# Fitting a helical minibinder to an NlpC/P60 protein

A surface that mixes aromatic rings, histidines and charged groups poses a problem of balance. A binder must cover its nonpolar faces while compensating any polar group it takes away from water. Here such a surface belonged to an NlpC/P60 domain-containing protein from Bacteroidota, and its partner was a 90-residue minibinder.

Target sequence: MLESGITKISLLPVRSEPRQQAELVTQLLFGEMYTIHEKQGEWLRIVTHSDQYSGFINVSQHSPLDARTARDLENSDKSVVLDLVHSITENDRKFPVSIGSILYHFDGVTARIGKDKYHFSGKTIPSGQGFGQPDMIIKLAMKLLHAPYLWGGRGPFGIDCSGFVQLVYRCAGVELPRDAWQQAATGKTLHFIHEARAGDLAFFSNEEGRIIHVGMLMGDGTIIHASGMVRIDTIDHYGIFRKDIRKYSHQLRIIKRIL

Starting binder: MKLSDLKKFAEELYYVVKEKDPELRKKFLQSLREQFEEVEKNGDADDPELNKEIKEKIIKLEELAEEDEDAFLEALQEFYEELEKKAKKR

Here is the predicted structure of the unmutated complex.
Amino acid sequence: MLESGITKISLLPVRSEPRQQAELVTQLLFGEMYTIHEKQGEWLRIVTHSDQYSGFINVSQHSPLDARTARDLENSDKSVVLDLVHSITENDRKFPVSIGSILYHFDGVTARIGKDKYHFSGKTIPSGQGFGQPDMIIKLAMKLLHAPYLWGGRGPFGIDCSGFVQLVYRCAGVELPRDAWQQAATGKTLHFIHEARAGDLAFFSNEEGRIIHVGMLMGDGTIIHASGMVRIDTIDHYGIFRKDIRKYSHQLRIIKRIL
Amino acid sequence: MKLSDLKKFAEELYYVVKEKDPELRKKFLQSLREQFEEVEKNGDADDPELNKEIKEKIIKLEELAEEDEDAFLEALQEFYEELEKKAKKR
Repeated sequence: MLESGITKISLLPVRSEPRQQAELVTQLLFGEMYTIHEKQGEWLRIVTHSDQYSGFINVSQHSPLDARTARDLENSDKSVVLDLVHSITENDRKFPVSIGSILYHFDGVTARIGKDKYHFSGKTIPSGQGFGQPDMIIKLAMKLLHAPYLWGGRGPFGIDCSGFVQLVYRCAGVELPRDAWQQAATGKTLHFIHEARAGDLAFFSNEEGRIIHVGMLMGDGTIIHASGMVRIDTIDHYGIFRKDIRKYSHQLRIIKRIL
Repeated sequence: MKLSDLKKFAEELYYVVKEKDPELRKKFLQSLREQFEEVEKNGDADDPELNKEIKEKIIKLEELAEEDEDAFLEALQEFYEELEKKAKKR
């Protein structure tokens, strides 16, 4: 039986190799769980529960989770944090959590992980409660407008293209895979951009045809996506057109409807 | 392509293509033709006759875009008006 962990800090870096200088491949948010597959000195090779992503974390940032508590949390009602950043308090420890973080057994004031109690006064939505409504998913995406790009990032101070889509969809009640190419394998394919509606996803390729980028269509001929920062750009049948530099920045490959 | 989307498609085709320089215009038209060809090849067209008609007009626009600006703009205007008329028949 493999050991489990849970993220009890604001943000837990996950790296490609067991060293501090290795590539950041993803980040775990507060409340996200993982399973430990291997221990290499001060590093743990893990697999995340929500998106089955592999990588390494430092033991100093690991919070153990016993099997009984892990099963309880997996089967519990969950709440998703909607504030970009908000304080949460555990006894003597007050620290920030960000949008997309997960609270367990949340009654509107207190959340719980095993015997640990967390006071939270910010905004949440019940996990898995899909809005399915175009106006709401647009509002969720707009919360992250202007957030800076960070490869491997999943927060308002650094986020990549697929991490942005993943967080917006989580807040809308749907869990997506971590990487753009994985996300491109989900949902129903649309043939023409003009068939798209707000919330549909557009995927973009490099010259070799590999999926390298993703954004969320707004339904008005624009796309919101993380490229340099979370931004809104024009999109047409060829791809994303950057009006500020008068060039296409991304070539459209496939459009998907998940909601 | 659904008829309910035809007006939006026609508006984008006309204004975006007309305002783009020749190099961008070529990329846009080529990409658009390829989308219609893929739908035709896969048998996925909502209206196969309309799909083929639009594809053939795009091919003509590609040819004119390389040869004659005035002929291109005239053909683009005529195609836009045709699409707009089809969209209004509902």

All structures and binding effects described here were predicted by computation; none was measured in a laboratory. A script chose the replacements, and each variant was compared with the parent sequence, meaning the best design up to that point. Below, residues numbered up to 90 belong to the binder and higher numbers to the target.

## S31D and F36H

The combined S31D and F36H change was predicted to hurt binding severely. In the binder's second helix, S31 had rested against target Y238, and F36 against F192. The variant could not be placed reliably on the target. A new charge beside one ring or a more polar partner for the other might have been responsible.

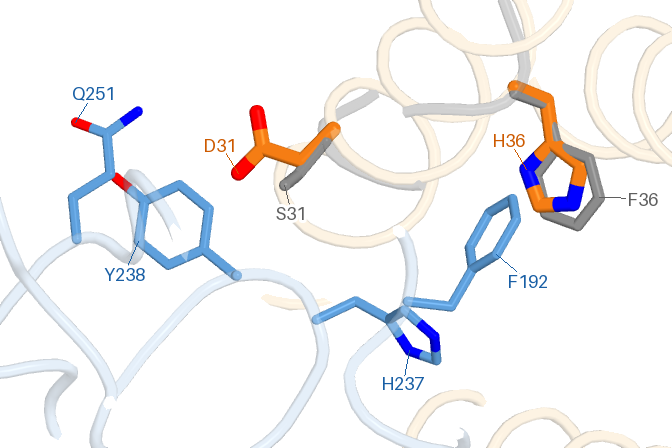
S31D and F36H are overlaid on the parent pose near target F192, H237, Y238 and Q251, with old side chains gray, new ones orange and target residues blue. Dashes in these pictures mark polar contacts in a single prediction; the text counts only contacts that most of the models share.

## L32S

The second-helix replacement L32S greatly weakened predicted binding. L32 had packed against target H237, and with serine no dependable complex emerged. Serine was probably too short and polar to cover the histidine ring as leucine had.

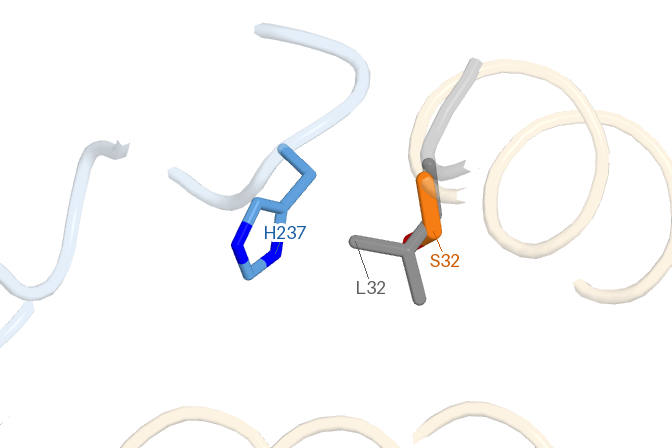
L32S is overlaid on the parent pose beside target H237.

## D5N and D44N

D5N with D44N was predicted to roughly preserve the affinity of the parent sequence. In the first helix, D5 had touched target H194 and lain near the similarly charged E195. N5 removed that like-charge pairing and touched both residues, while N44 kept the loop's contact with H191. Neutralizing the two acids brought no evident net gain, and the pair was not retained.

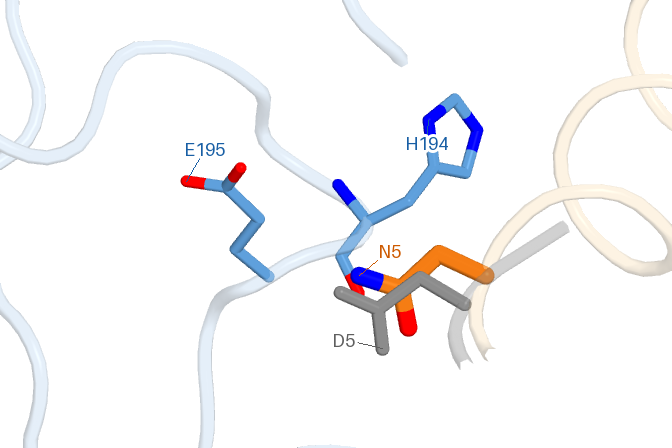
D5N is shown beside target H194 and E195.

## S31I

When S31I was introduced into the parent sequence, modelled binding declined sharply. Serine had fitted against target Y238, whereas isoleucine left the binder without a well-defined position. Since the variant containing aspartate had also fared badly, this spot may have had room only for a small side chain.

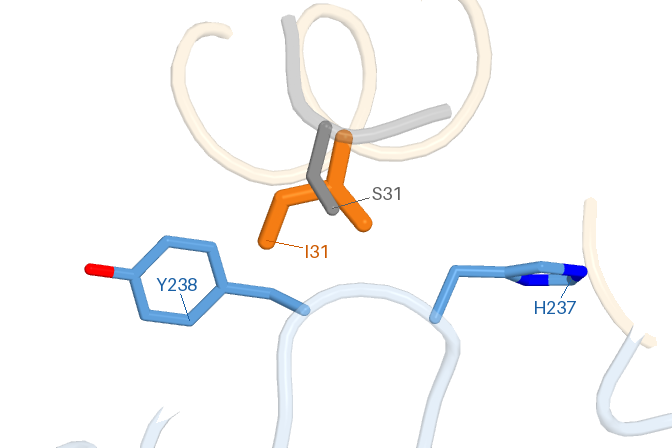
S31I is overlaid on the parent pose near target H237 and Y238.

## Q35M

Predicted affinity after Q35M stood far below that of the parent sequence. Q35, in the second helix, had lain against target F192 and H237, and the variant gave no trustworthy bound structure. Methionine has a similar reach but lacks the amide, suggesting that length alone was insufficient.

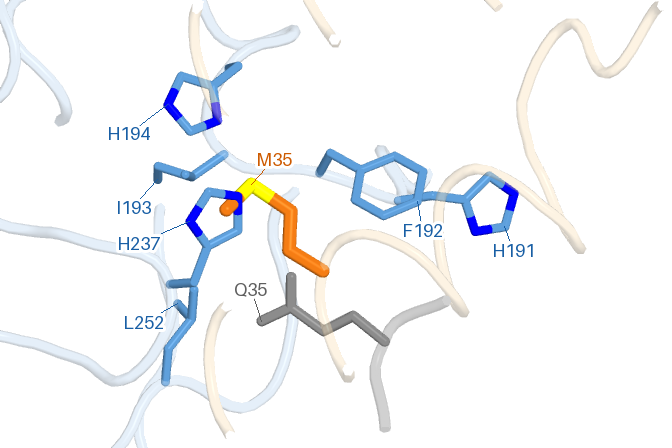
Q35M is overlaid on the parent pose among target residues including F192, H237 and L252.

## Q35I

Per the model, Q35I lowered affinity by a wide margin. Again the arrangement against target F192 and H237 could not be recovered with confidence. Isoleucine also lacks the amide, and its branching near the backbone may have made the fit harder still.

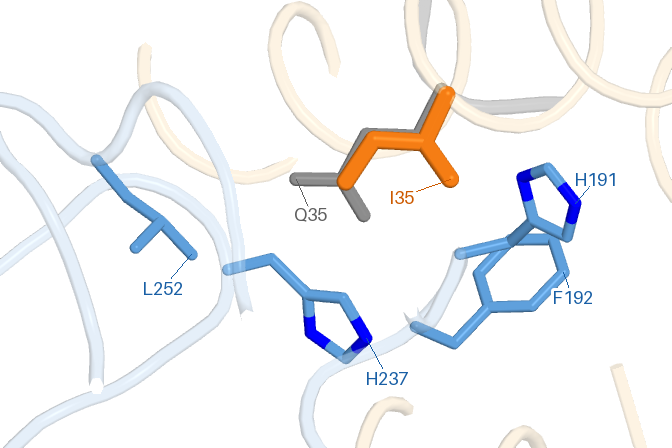
Q35I is overlaid on the parent pose near target H191, F192, H237 and L252.

## K8L

The K8L change helped predicted binding. K8, in the first helix, had packed against target H194, yet L8 only grazed it. Elsewhere, binder K20 gained a contact with F241. The local contacts did not explain the improvement, although leucine's preference for helices might have contributed. K8L was carried forward in the parent sequence.

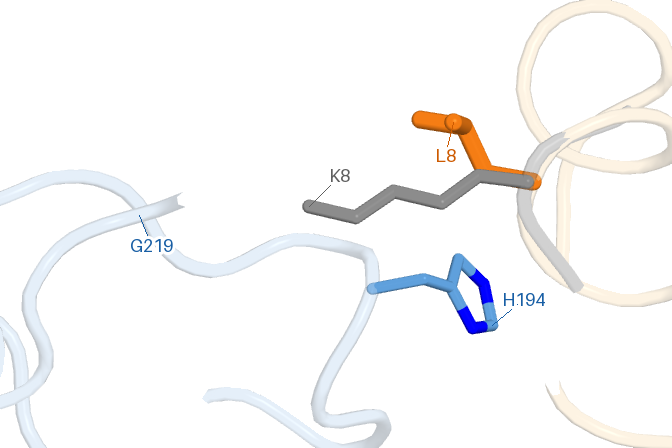
K8L is shown with target H194 and G219.

## E12D and N51L

E12D in the first helix, together with N51L in the third, greatly weakened computed binding. E12 had hydrogen-bonded to target H237, including its backbone, while N51 had only brushed F192. The variant's placement was uncertain. Shortening the acid by one carbon could have put those bonds out of reach, but the effect of N51L could not be separated.

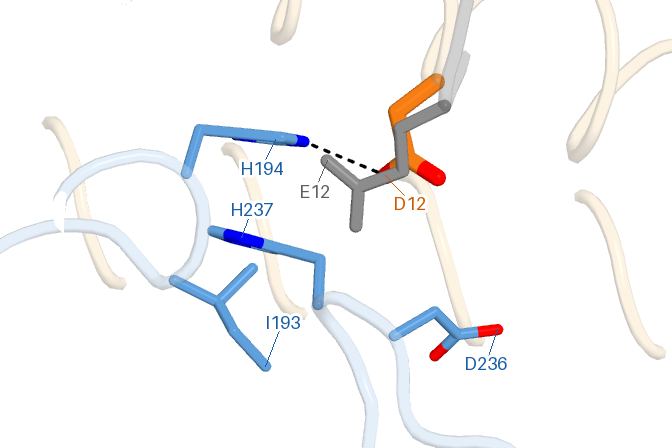
E12D is shown near target I193, H194, D236 and H237.

## D5N and K27R

D5N with K27R was predicted to reduce affinity relative to the parent sequence. N5 kept its contact with target H194, added a hydrogen bond to that residue's backbone, and met E195 without charge repulsion. In the second helix, R27 lay against Y238 as lysine had. However, binder V16 lost contact with D236, and both K20 and L24 lost F241. These distant losses may have outweighed the local gain.

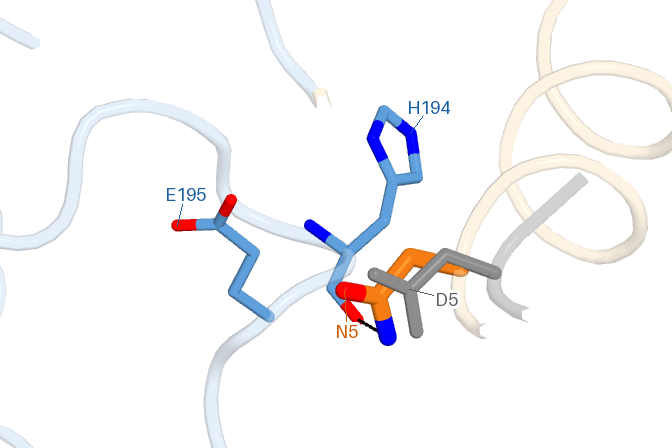
D5N is shown with target H194 and E195.

## M1Q and V39I

When M1Q and V39I were introduced into the parent sequence, predicted binding improved greatly. The terminal M1 had touched target F192 and H194, whereas Q1 made no lasting contact. In the second helix, V39 had packed against H191 and F192, while the larger I39 met T189 and H191.

The whole binder also shifted. L6 reached target F192, and F9 exchanged H194 for F192 and H237, while the contacts of V16 with D236 and K20 with F241 disappeared. Better nonpolar coverage of F192 plausibly contributed, though neither replacement could be credited alone. Both joined K8L in the parent sequence.

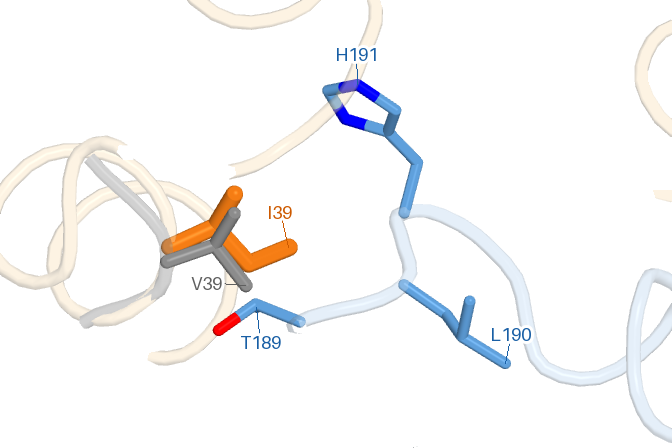
V39I is shown near target T189, L190 and H191, with the old binder overlaid on the new pose.

## Q35T

Computed affinity after Q35T stood far below that of the new parent sequence. In the shifted complex, Q35 had hydrogen-bonded to the side chain of target H237 and the backbones of H237 and L252, while packing against L252 and R253. Threonine yielded no reliable arrangement. Although polar, it probably lacked the reach of glutamine and the paired donor and acceptor of its amide.

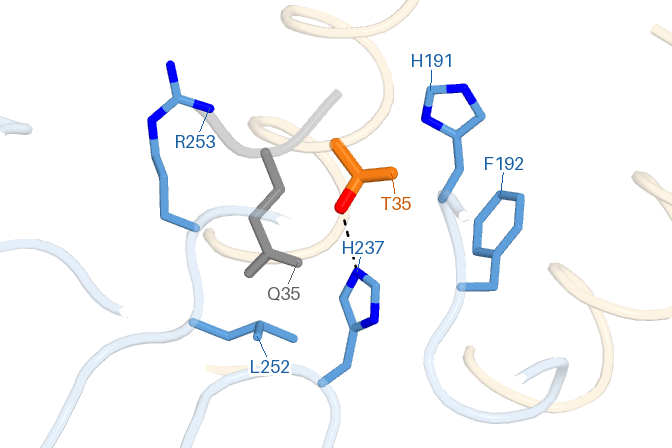
Q35T is shown among target H191, F192, H237, L252 and R253.

## Q35Y and E38R

Per the model, Q35Y with E38R lowered affinity drastically. The replacements removed both the Q35 amide and the acid of E38, a second-helix residue that had formed a salt bridge with target R253 and touched I254. No convincing complex remained. Tyrosine may have crowded the glutamine site, and arginine may have repelled R253.

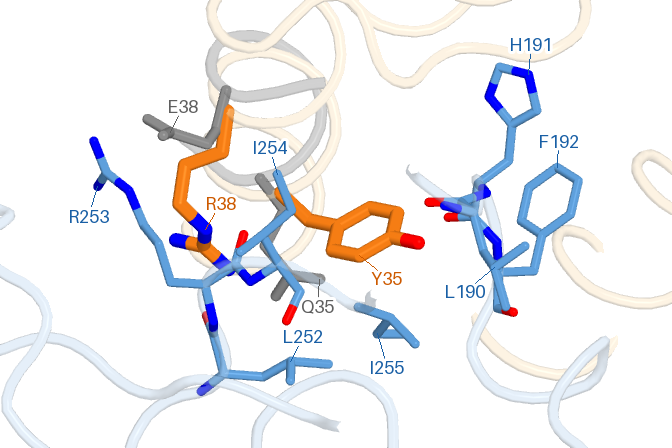
Q35Y and E38R are overlaid on the parent pose near target residues including F192, L252, R253 and I254.

## F28R and L32Y

The combined F28R and L32Y change was predicted to hurt binding badly. One helical turn apart, F28 and L32 had both covered target H237, with F28 also touching Y238. The variant had no settled binding position. Adding both charge and bulk to this nonpolar patch probably disrupted its fit.

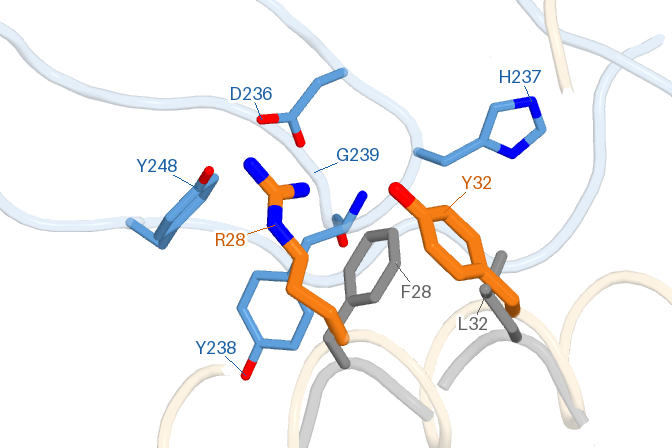
F28R and L32Y are overlaid on the parent pose near target residues including D236, H237 and Y238.

## E12F and L50M

E12F in the first helix, paired with L50M in the third, severely weakened modelled binding. Despite lying near the acidic target D236, E12 had hydrogen-bonded to H194 and the backbone of H237. L50 had packed against F192. The variant could not be positioned with confidence. Phenylalanine's inability to supply those bonds offered one explanation, although altered packing at position 50 might also have mattered.

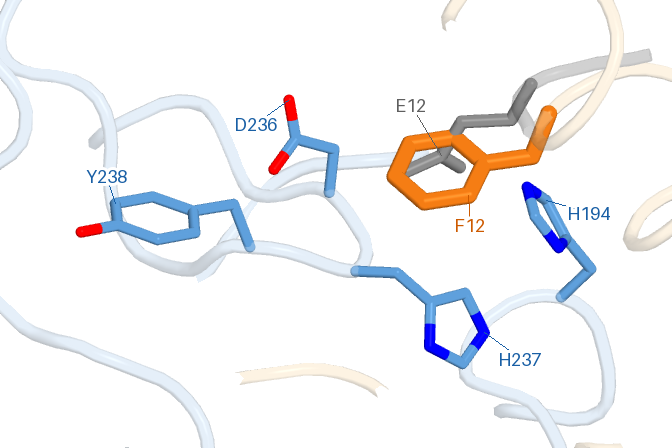
E12F is overlaid on the parent pose near target H194, D236, H237 and Y238.

## D44P

D44P was predicted to reduce affinity greatly compared with the parent sequence. From its loop, D44 had hydrogen-bonded to the side chain and backbone of target T189, whereas proline made no persistent contact. Binder N42 gained packing against I254 but lost its hydrogen bond to K256. The backbone hydrogen bond between binder D47 and H191 also vanished, as did the contact of E12 with D236. Proline probably reshaped the loop as well as removing its anchor.

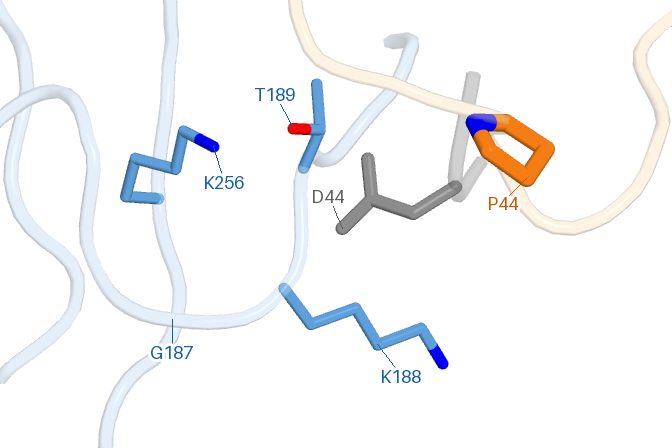
D44P is shown near target G187, K188, T189 and K256.

## K18A and A45K

When K18A and A45K were introduced into the parent sequence, predicted binding declined steeply. K18, in the first helix, had made no consistent target contact, while A45 in the loop had rested against H191. No reliable complex was obtained. Lysine may have been too large beside H191, but an indirect effect of K18A on the binder's fold could not be excluded.

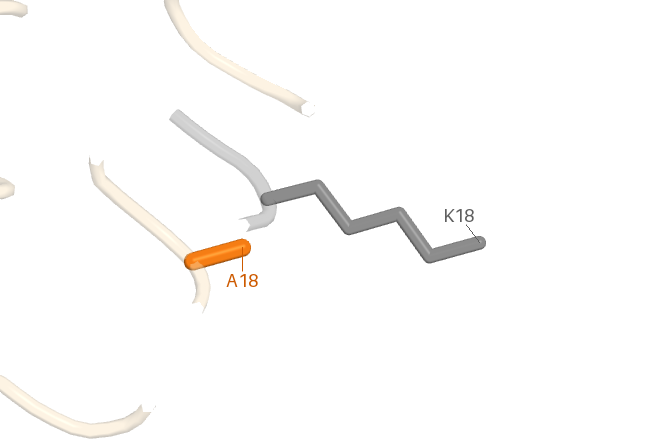
K18A is overlaid on the parent pose, with no target residue close enough to be drawn.

## The resulting design and the preferences of the site

The best design carried M1Q, K8L and V39I. Its interface was modelled with confidence, and its predicted binding was far better than that of the starting binder.

Final binder: QKLSDLKLFAEELYYVVKEKDPELRKKFLQSLREQFEEIEKNGDADDPELNKEIKEKIIKLEELAEEDEDAFLEALQEFYEELEKKAKKR

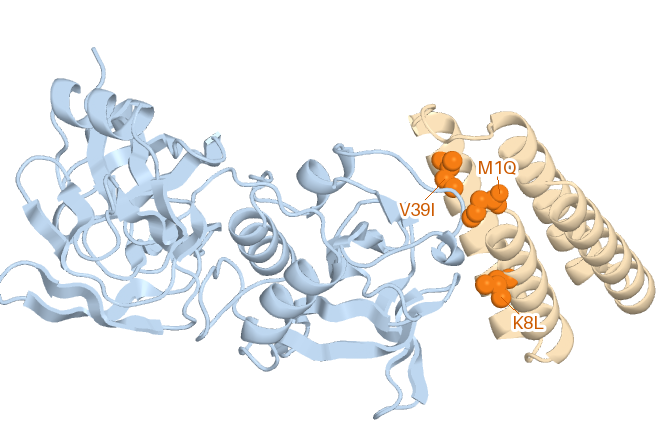
The final complex is shown with the target pale blue, the binder pale orange and the side chains that differ from the start as orange spheres.

The predictions favored nonpolar side chains around the target's rings. Binder L6, F9, F36, L50 and I54 surrounded target F192, while F9, F28 and L32 covered H237. Leucine was preferred to lysine at position 8, whereas Q1 and I39 were supported only as a pair. Beside Y238, the favored residue at position 31 was the small serine, which also hydrogen-bonded to Q251 in the final complex.

The predictions also favored polar groups of suitable reach. The clearest cases were glutamine at position 35, bonding to H237 and L252, and aspartate at position 44, bonding to T189. Glutamates at position 12, facing H194 and H237, and position 38, facing R253, also appeared worth keeping, although both were changed only alongside other residues.

The changes to avoid, by these predictions, were exchanging the Q35 amide for a hydrophobic or short side chain, enlarging S31, shrinking L32 to a polar residue and placing proline at position 44. Paired replacements further cautioned against new charges next to the target's rings and a positive charge opposite R253.